Student: The target is a sterol carrier protein domain-containing protein from Bacillaceae. Its site spans several helices, neighboring loops and the C-terminal tail.

The target sequence is: MNELAERFLEKFTLQGHIFSLIKHADIKVKFYCEQDTATIQIKNGQMSLLNDPEIICSEVKGDIQAIQQLFEGTETLRTLEKKGKLTITAPLRTTLLLESIFFLTKAHKNLAKVM

The starting design, a 94-residue minibinder with three helices, is: SEEEKLDAILYYFGSLLAGYEKTAKKRVEEYKKKNKKKLKIYKKFLKVIKKKMEALSELFSEEDLSVKKAYKKIKKYLKKFIKFVKKIKKKLKN

Predicted structure:
């Protein structure tokens, strides 16, 4: 789990708008896969991994395939949740931020090429 | 449902912001040595995109944010951004 999360954090490539999108965030989110966990902190315009498995915070649970699809950007957070492959326990504001982070940092079709 | 509408508008607005940022960054590099007027316009466009992303960040930091409030705010941000894009496109035709 931590290796998958580390690769995701290293592969952030939507420069500028990622920093701006997380500028005001102060959250912790725990990702569960079976008995394995990774906790990501988003604070002070930065994303980092925490080494505290007992933190009580927002949670995203799923099997290894669902978590891998999310971090690799092959499926969106909401699509995985609607298919029942992820369970999200978080306030609305945290869910919307996570949707934005995972959707907007991946190589998806651009609707704005007209310019 | 209200949640589905919120998800749809967020994905649409976010996709526009990301797509226009990518395009504007490419144009800034293109005009850096060639056209100071267009360079200035695209640099301003990037600044507005950044401010909209920061507005979303601030919105997602509000305690007790409701689906209804989030939808209203994002819809307002989207409408203002679309008007701004039309203005930028007009300036670029000159």
């Amino acid at each position: 789990m931590n290796e998958l999360a580390e690769r995701f954090l290293e592969k952030f490539t939507l420069q500028g708008h990622i920093f701006s999108l997380i500028k005001h965030a102060d959250i912790k989110v725990k990702f569960y896969c079976e008995q394995d966990t990774a906790t990501i902190q988003i604070k002070n315009g930065q994303m980092s991994l925490l080494n505290d498995p007992e933190i009580i915070c927002s949670e995203v649970k799923g099997d290894i395939q669902a978590i891998q699809q999310l971090f690799e950007g092959t499926e969106t957070l909401r699509t995985l949740e609607k298919k029942g492959k992820l369970t999200i326990t978080a306030p609305l504001r945290t869910t919307l931020l996570l949707e934005s982070i995972f959707f907007l940092t991946k190589a998806h079709k651009n609707l704005a090429k007209v310019m | 449902s209200e949640e589905e509408k919120l998800d749809a508008i967020l994905y649409y607005f976010g996709s526009l912001l990301a797509g226009y940022e990518k395009t504007a960054k490419k144009r800034v590099e293109e005009y850096k040595k060639k056209n100071k007027k267009k360079l200035k316009i695209y640099k301003k466009f990037l600044k507005v995109i950044k401010k909209k992303m920061e507005a979303l960040s601030e919105l997602f930091s509000e305690e007790d944010l409701s689906v209804k409030k989030a939808y209203k705010k994002i819809k307002k941000y989207l409408k203002k951004f679309i008007k701004f894009v039309k203005k930028i496109k007009k300036k670029l035709k000159n």

How should I read the effects of mutating the binder?

Tutor: The structures are modeled and every effect on binding is predicted from them, so nothing here is measured. Each variant is compared with the parent sequence, the best design so far.

Student: Binder Y11 in helix 1 touches target F103, and binder M53 in helix 2 touches target H17 and S20. What about Y to K at position 11 with M to L at position 53?

Tutor: The pair ranks about level with the parent sequence. The lysine keeps F103 and hydrogen-bonds to target T76, while the leucine keeps methionine's partners. Binder D7 loses its salt bridge to target R78, so gains and losses may cancel.

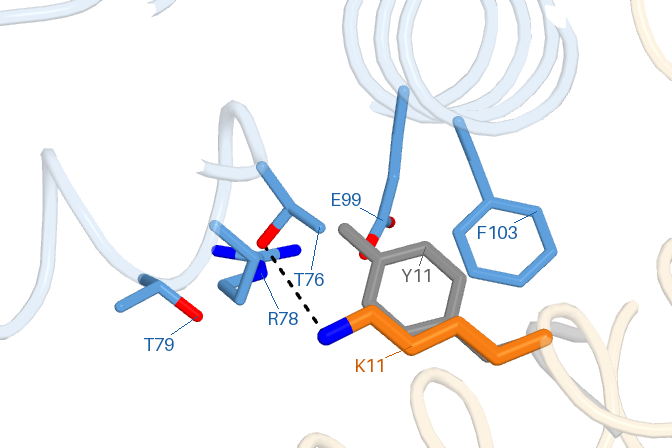
Y to K at position 11 near target T76 and F103, with the old side chain gray, the new one orange and target residues blue. Each close-up shows one of several predicted models, with close polar atoms joined by dashes; the text goes by what most predictions agree on, which may be fewer bonds.

Student: Binder S57 in helix 2 hydrogen-bonds to the target backbone at L21, K23 and H24. What does S to Q at position 57 do?

Tutor: It scores far below the parent sequence. Glutamine still touches L21 and H24, but those hydrogen bonds vanish, as does the one from binder S61 to target H24. It is probably too long to bond with a backbone so close.

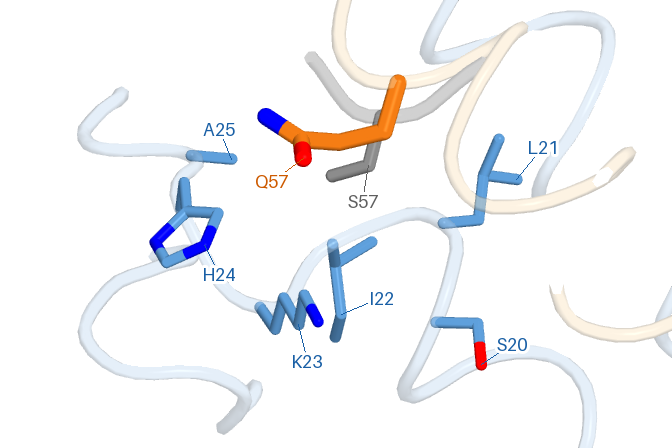
S to Q at position 57, beside target L21, K23 and H24.

Student: Binder L6 rests against target L92 and L96. Suppose L to K at position 6 accompanies S to Y at position 57?

Tutor: That is a large predicted loss, and the binder cannot be placed reliably. A charge on a hydrophobic patch or a ring in serine's tight space could each be responsible.

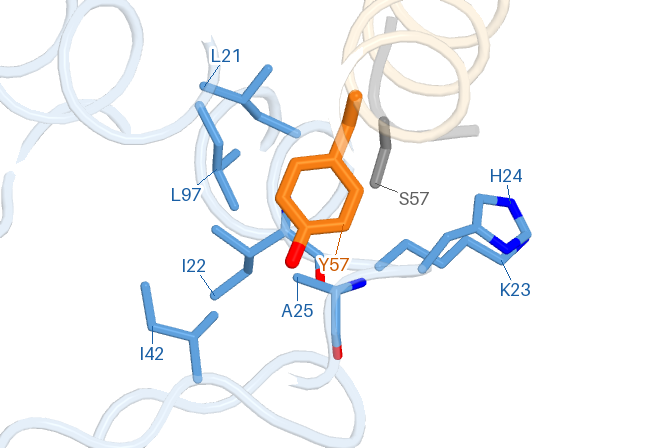
S to Y at position 57, overlaid on the parent's pose near target L21, K23 and H24.

Student: Binder F60 in helix 2 lies against target L96 and L97. How does F to L at position 60 fare?

Tutor: It ranks worse. Leucine reaches both residues, but presumably covers this hydrophobic surface less fully than the ring does.

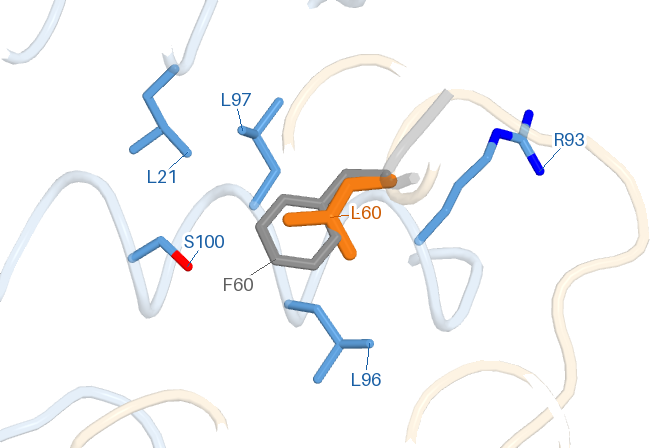
F to L at position 60, facing target L96 and L97.

Student: Binder Y20 meets A112 and M115 in the target's tail. What about Y to A at position 20?

Tutor: The ranking hardly moves. Alanine touches target V114, as binder F45 now does, suggesting that the tail can adjust to the missing ring.

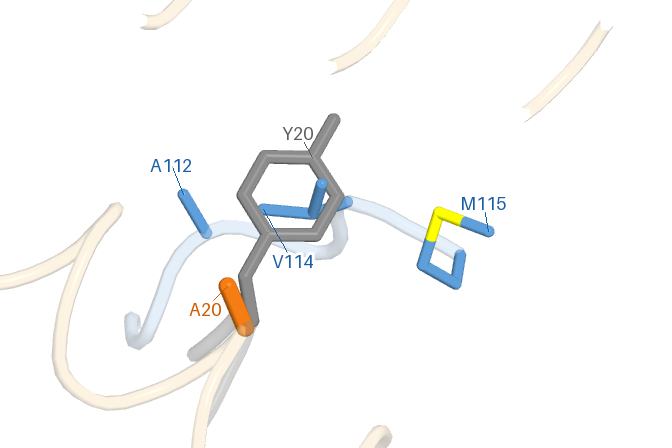
Y to A at position 20, near target A112, V114 and M115.

Student: Binder K89 in helix 3 also touches target M115. And K to V at position 89?

Tutor: It scores about the same. Valine makes no lasting target contact, so the lysine's contact seems dispensable.

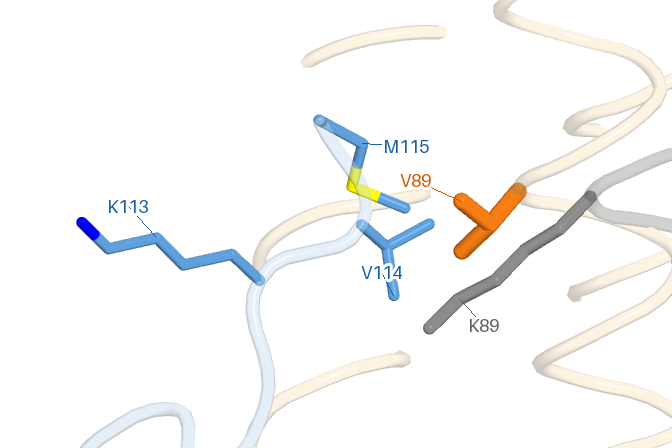
K to V at position 89, near target K113, V114 and M115.

Student: Back at binder M53, against target H17 and S20, what follows from M to N at position 53?

Tutor: It is expected to hurt greatly, and no dependable binding arrangement emerges. A short polar amide probably cannot replace methionine's nonpolar bulk against this target helix.

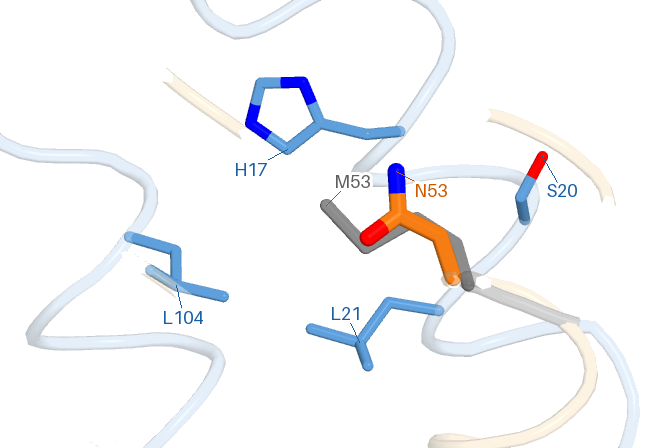
M to N at position 53, overlaid on the parent's pose near target H17, S20 and L21.

Student: Binder G14 in helix 1 only grazes target L104. What about G to N at position 14 with M to L at position 53?

Tutor: This variant scores above the parent sequence and replaces it. The asparagine hydrogen-bonds to target S100 and touches F103, while the leucine adds target L21 to H17 and S20. Asparagine may fill a gap left by glycine. Leucine's earlier appearance in a neutral pair hints that asparagine matters, but neither mutation is tested alone.

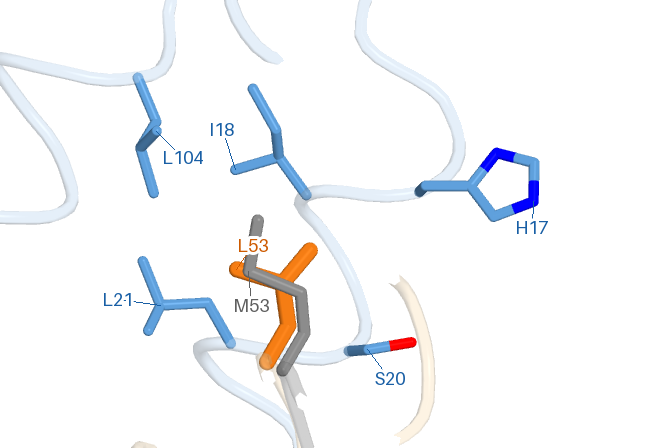
M to L at position 53, against target H17, S20 and L21.

Student: Binder Y20 now touches target V114 and M115, and binder K50 just brushes target S20. What of Y to D at position 20 with K to V at position 50?

Tutor: The variant ranks far worse, and the binder sits differently. Aspartate has no stable target partner, while valine still only brushes S20. Since alanine is tolerated at position 20, losing the ring is an unlikely explanation alone. The new charge or the valine may be responsible.

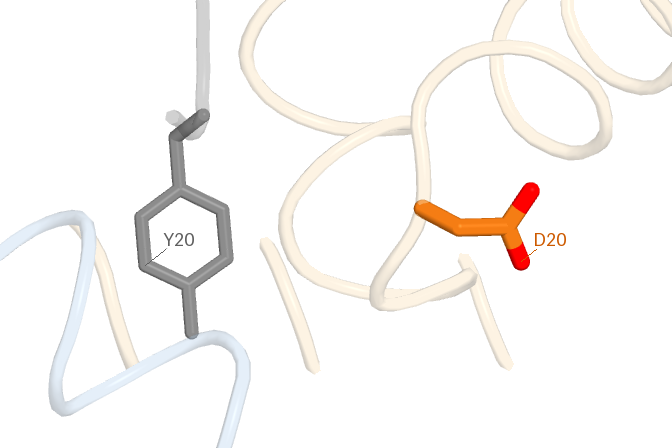
Y to D at position 20, with the parent binder overlaid on the new pose and no target residue close enough to draw.

Student: Binder E21 in helix 1 leans on target H17. What does E to M at position 21 bring?

Tutor: A predicted gain, making this the parent sequence. Methionine touches both H17 and I18 of the target, and binder T23 gains a hydrogen bond to the target's K113 backbone. A flexible nonpolar chain likely suits I18 better than a carboxylate does.

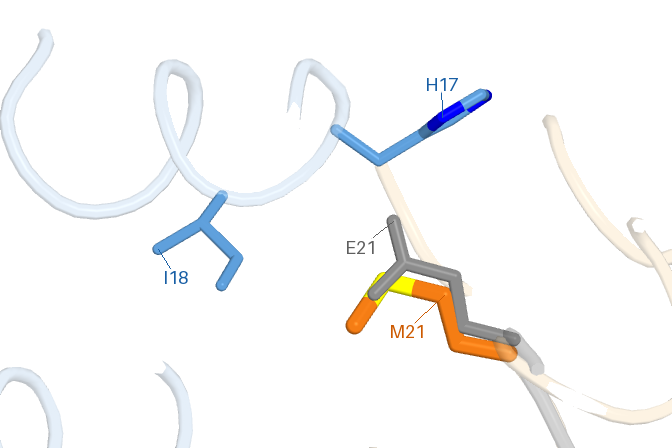
E to M at position 21, beside target H17 and I18.

Student: Binder D7 now forms a salt bridge with target K82, and binder F60 still covers target L96 and L97. What about D to K at position 7 with F to E at position 60?

Tutor: Together they score far below the parent sequence. The lysine finds no steady partner, and the glutamate leaves the leucines to hydrogen-bond with target S100. Both the broken salt bridge and the lost hydrophobic cover may contribute.

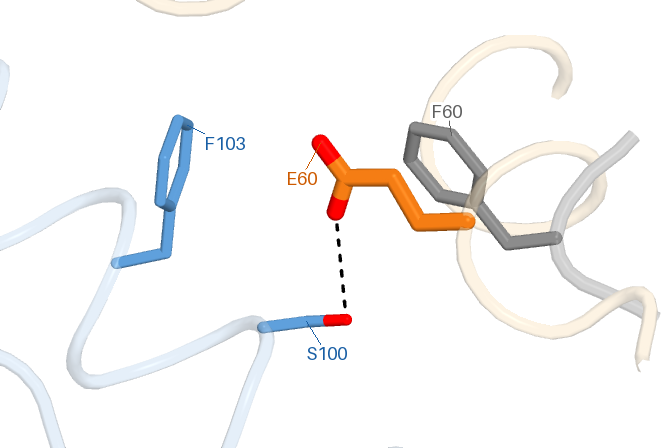
F to E at position 60 near target S100 and F103, with the parent binder overlaid on the new pose.

Student: Binder F45 in helix 2 contacts target M115. How does F to L at position 45 compare?

Tutor: It comes out about even. Leucine scarcely reaches M115, and binder T23 loses its tail contacts, again suggesting that these contribute little.

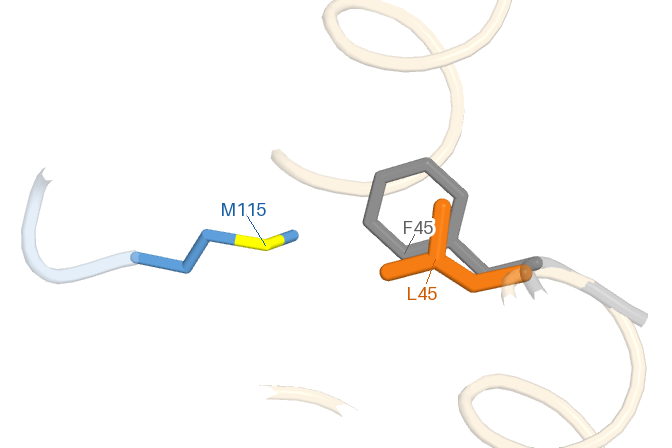
F to L at position 45, near target M115.

Student: Binder Y12 has no consistent target contact, while binder L46 touches target H17. What about Y to R at position 12 with L to F at position 46?

Tutor: Little change is predicted. Arginine also stays off the target and phenylalanine keeps H17, so the larger ring apparently adds little.

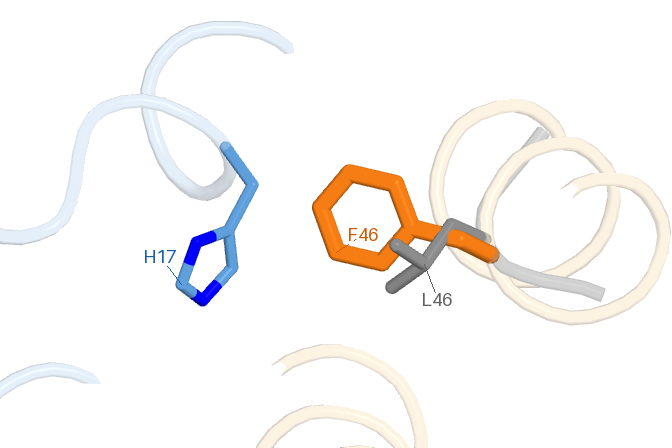
L to F at position 46, beside target H17.

Student: Binder K50 now lies against target H17 too. And K to R at position 50?

Tutor: It ranks alongside the parent sequence. Arginine adds a hydrogen bond to H17, perhaps offset by contacts lost elsewhere with target F103 and the tail.

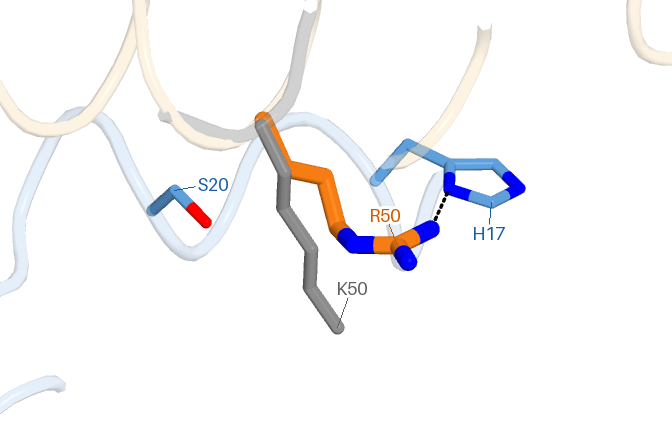
K to R at position 50, near target H17 and S20.

Student: Binder L6 touches target L92 and L96, and binder L53 now touches target I18, S20 and L21. What about L to I at position 6 with L to Q at position 53?

Tutor: The pair is expected to hurt. Isoleucine keeps only L96 and glutamine only S20, while binder M21 loses target H17 and I18. Reduced hydrophobic packing is the likely cause, though the two mutations' effects cannot be separated.

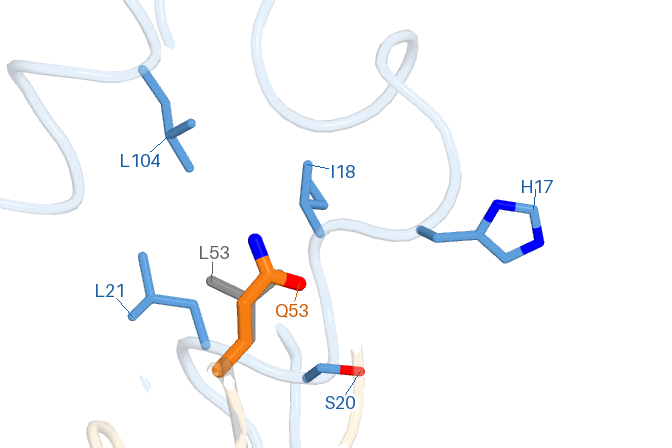
L to Q at position 53, near target I18, S20 and L21.

Student: Binder E54 makes a salt bridge with target K23. What happens with E to Q at position 54?

Tutor: There is no clear predicted gain or loss. Glutamine gives up the bridge and touches target S20. The charge pair may be worth little because water competes for it.

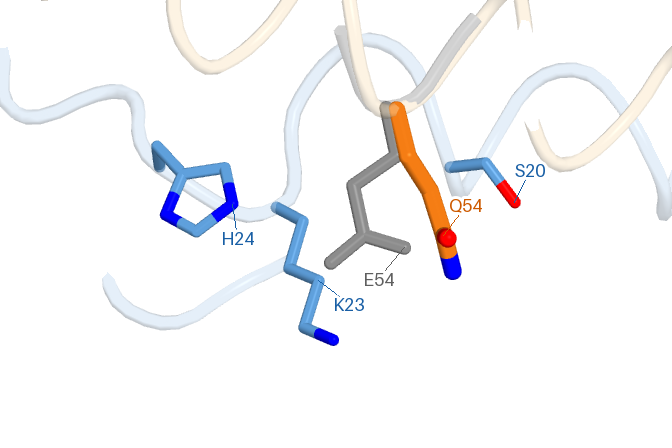
E to Q at position 54, near target S20 and K23.

Student: Binder S15 in helix 1 touches target F103. How about S to F at position 15?

Tutor: It scores roughly level. The ring keeps F103 and adds target N110, L111 and A112, so the contacts alone do not explain the result.

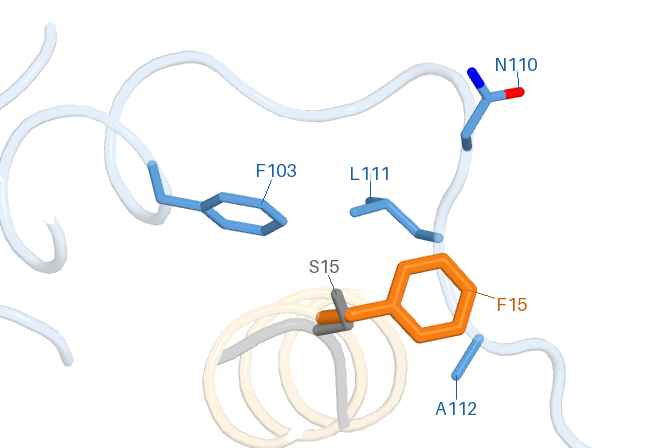
S to F at position 15, among target F103, N110, L111 and A112.

Student: Binder S57 still bonds to the target backbone, and binder E63, in a loop, hydrogen-bonds through its own backbone to target R93. What about S to L at position 57 with E to F at position 63?

Tutor: The predicted loss is large. Phenylalanine preserves the bond to R93. Leucine touches target L21, I22, H24 and A25 but cannot make serine's hydrogen bonds. That is the likelier cause, given the other variants at position 57.

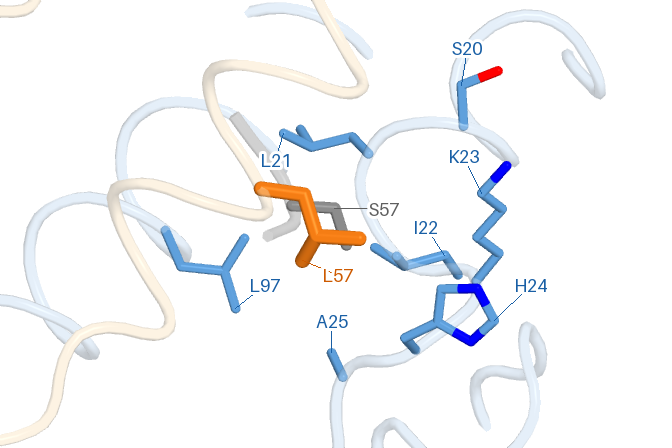
S to L at position 57, against target L21, I22, H24 and A25.

Student: Which design ranks best overall?

Tutor: The one carrying G to N at position 14, E to M at position 21 and M to L at position 53. It ranks far better than the start, with a confidently modeled interface.

Its sequence is: SEEEKLDAILYYFNSLLAGYMKTAKKRVEEYKKKNKKKLKIYKKFLKVIKKKLEALSELFSEEDLSVKKAYKKIKKYLKKFIKFVKKIKKKLKN

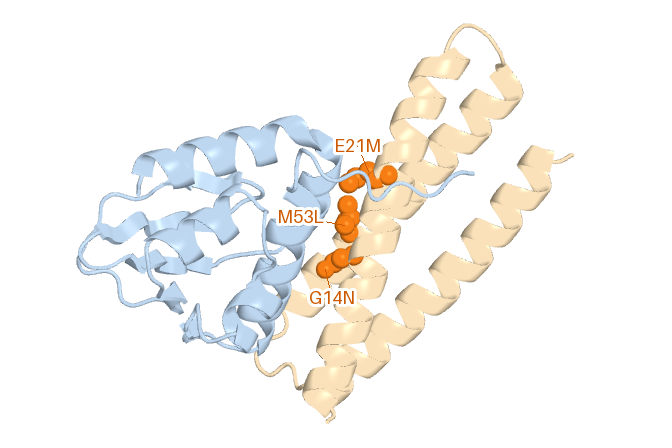
The final complex, with the target pale blue, the binder pale orange and side chains that differ from the start as orange spheres.

Student: What does this target want from a binder?

Tutor: The predictions favor a small hydrogen-bonding serine at binder position 57, against the target backbone at L21, K23 and H24. They also favor nonpolar side chains: phenylalanine at 60 for target L96 and L97, leucine or methionine at 53 near target S20 and L21, and methionine at 21 for target H17 and I18. Paired mutations give less direct support to asparagine at 14 for target S100 and leucine at 6 for target L92 and L96.

Extra contacts with the target's tail bring little predicted benefit. Avoid larger residues at binder position 57, polar ones at 53 and a smaller one at 60, and be wary of introducing charge at 6, 20 or 60.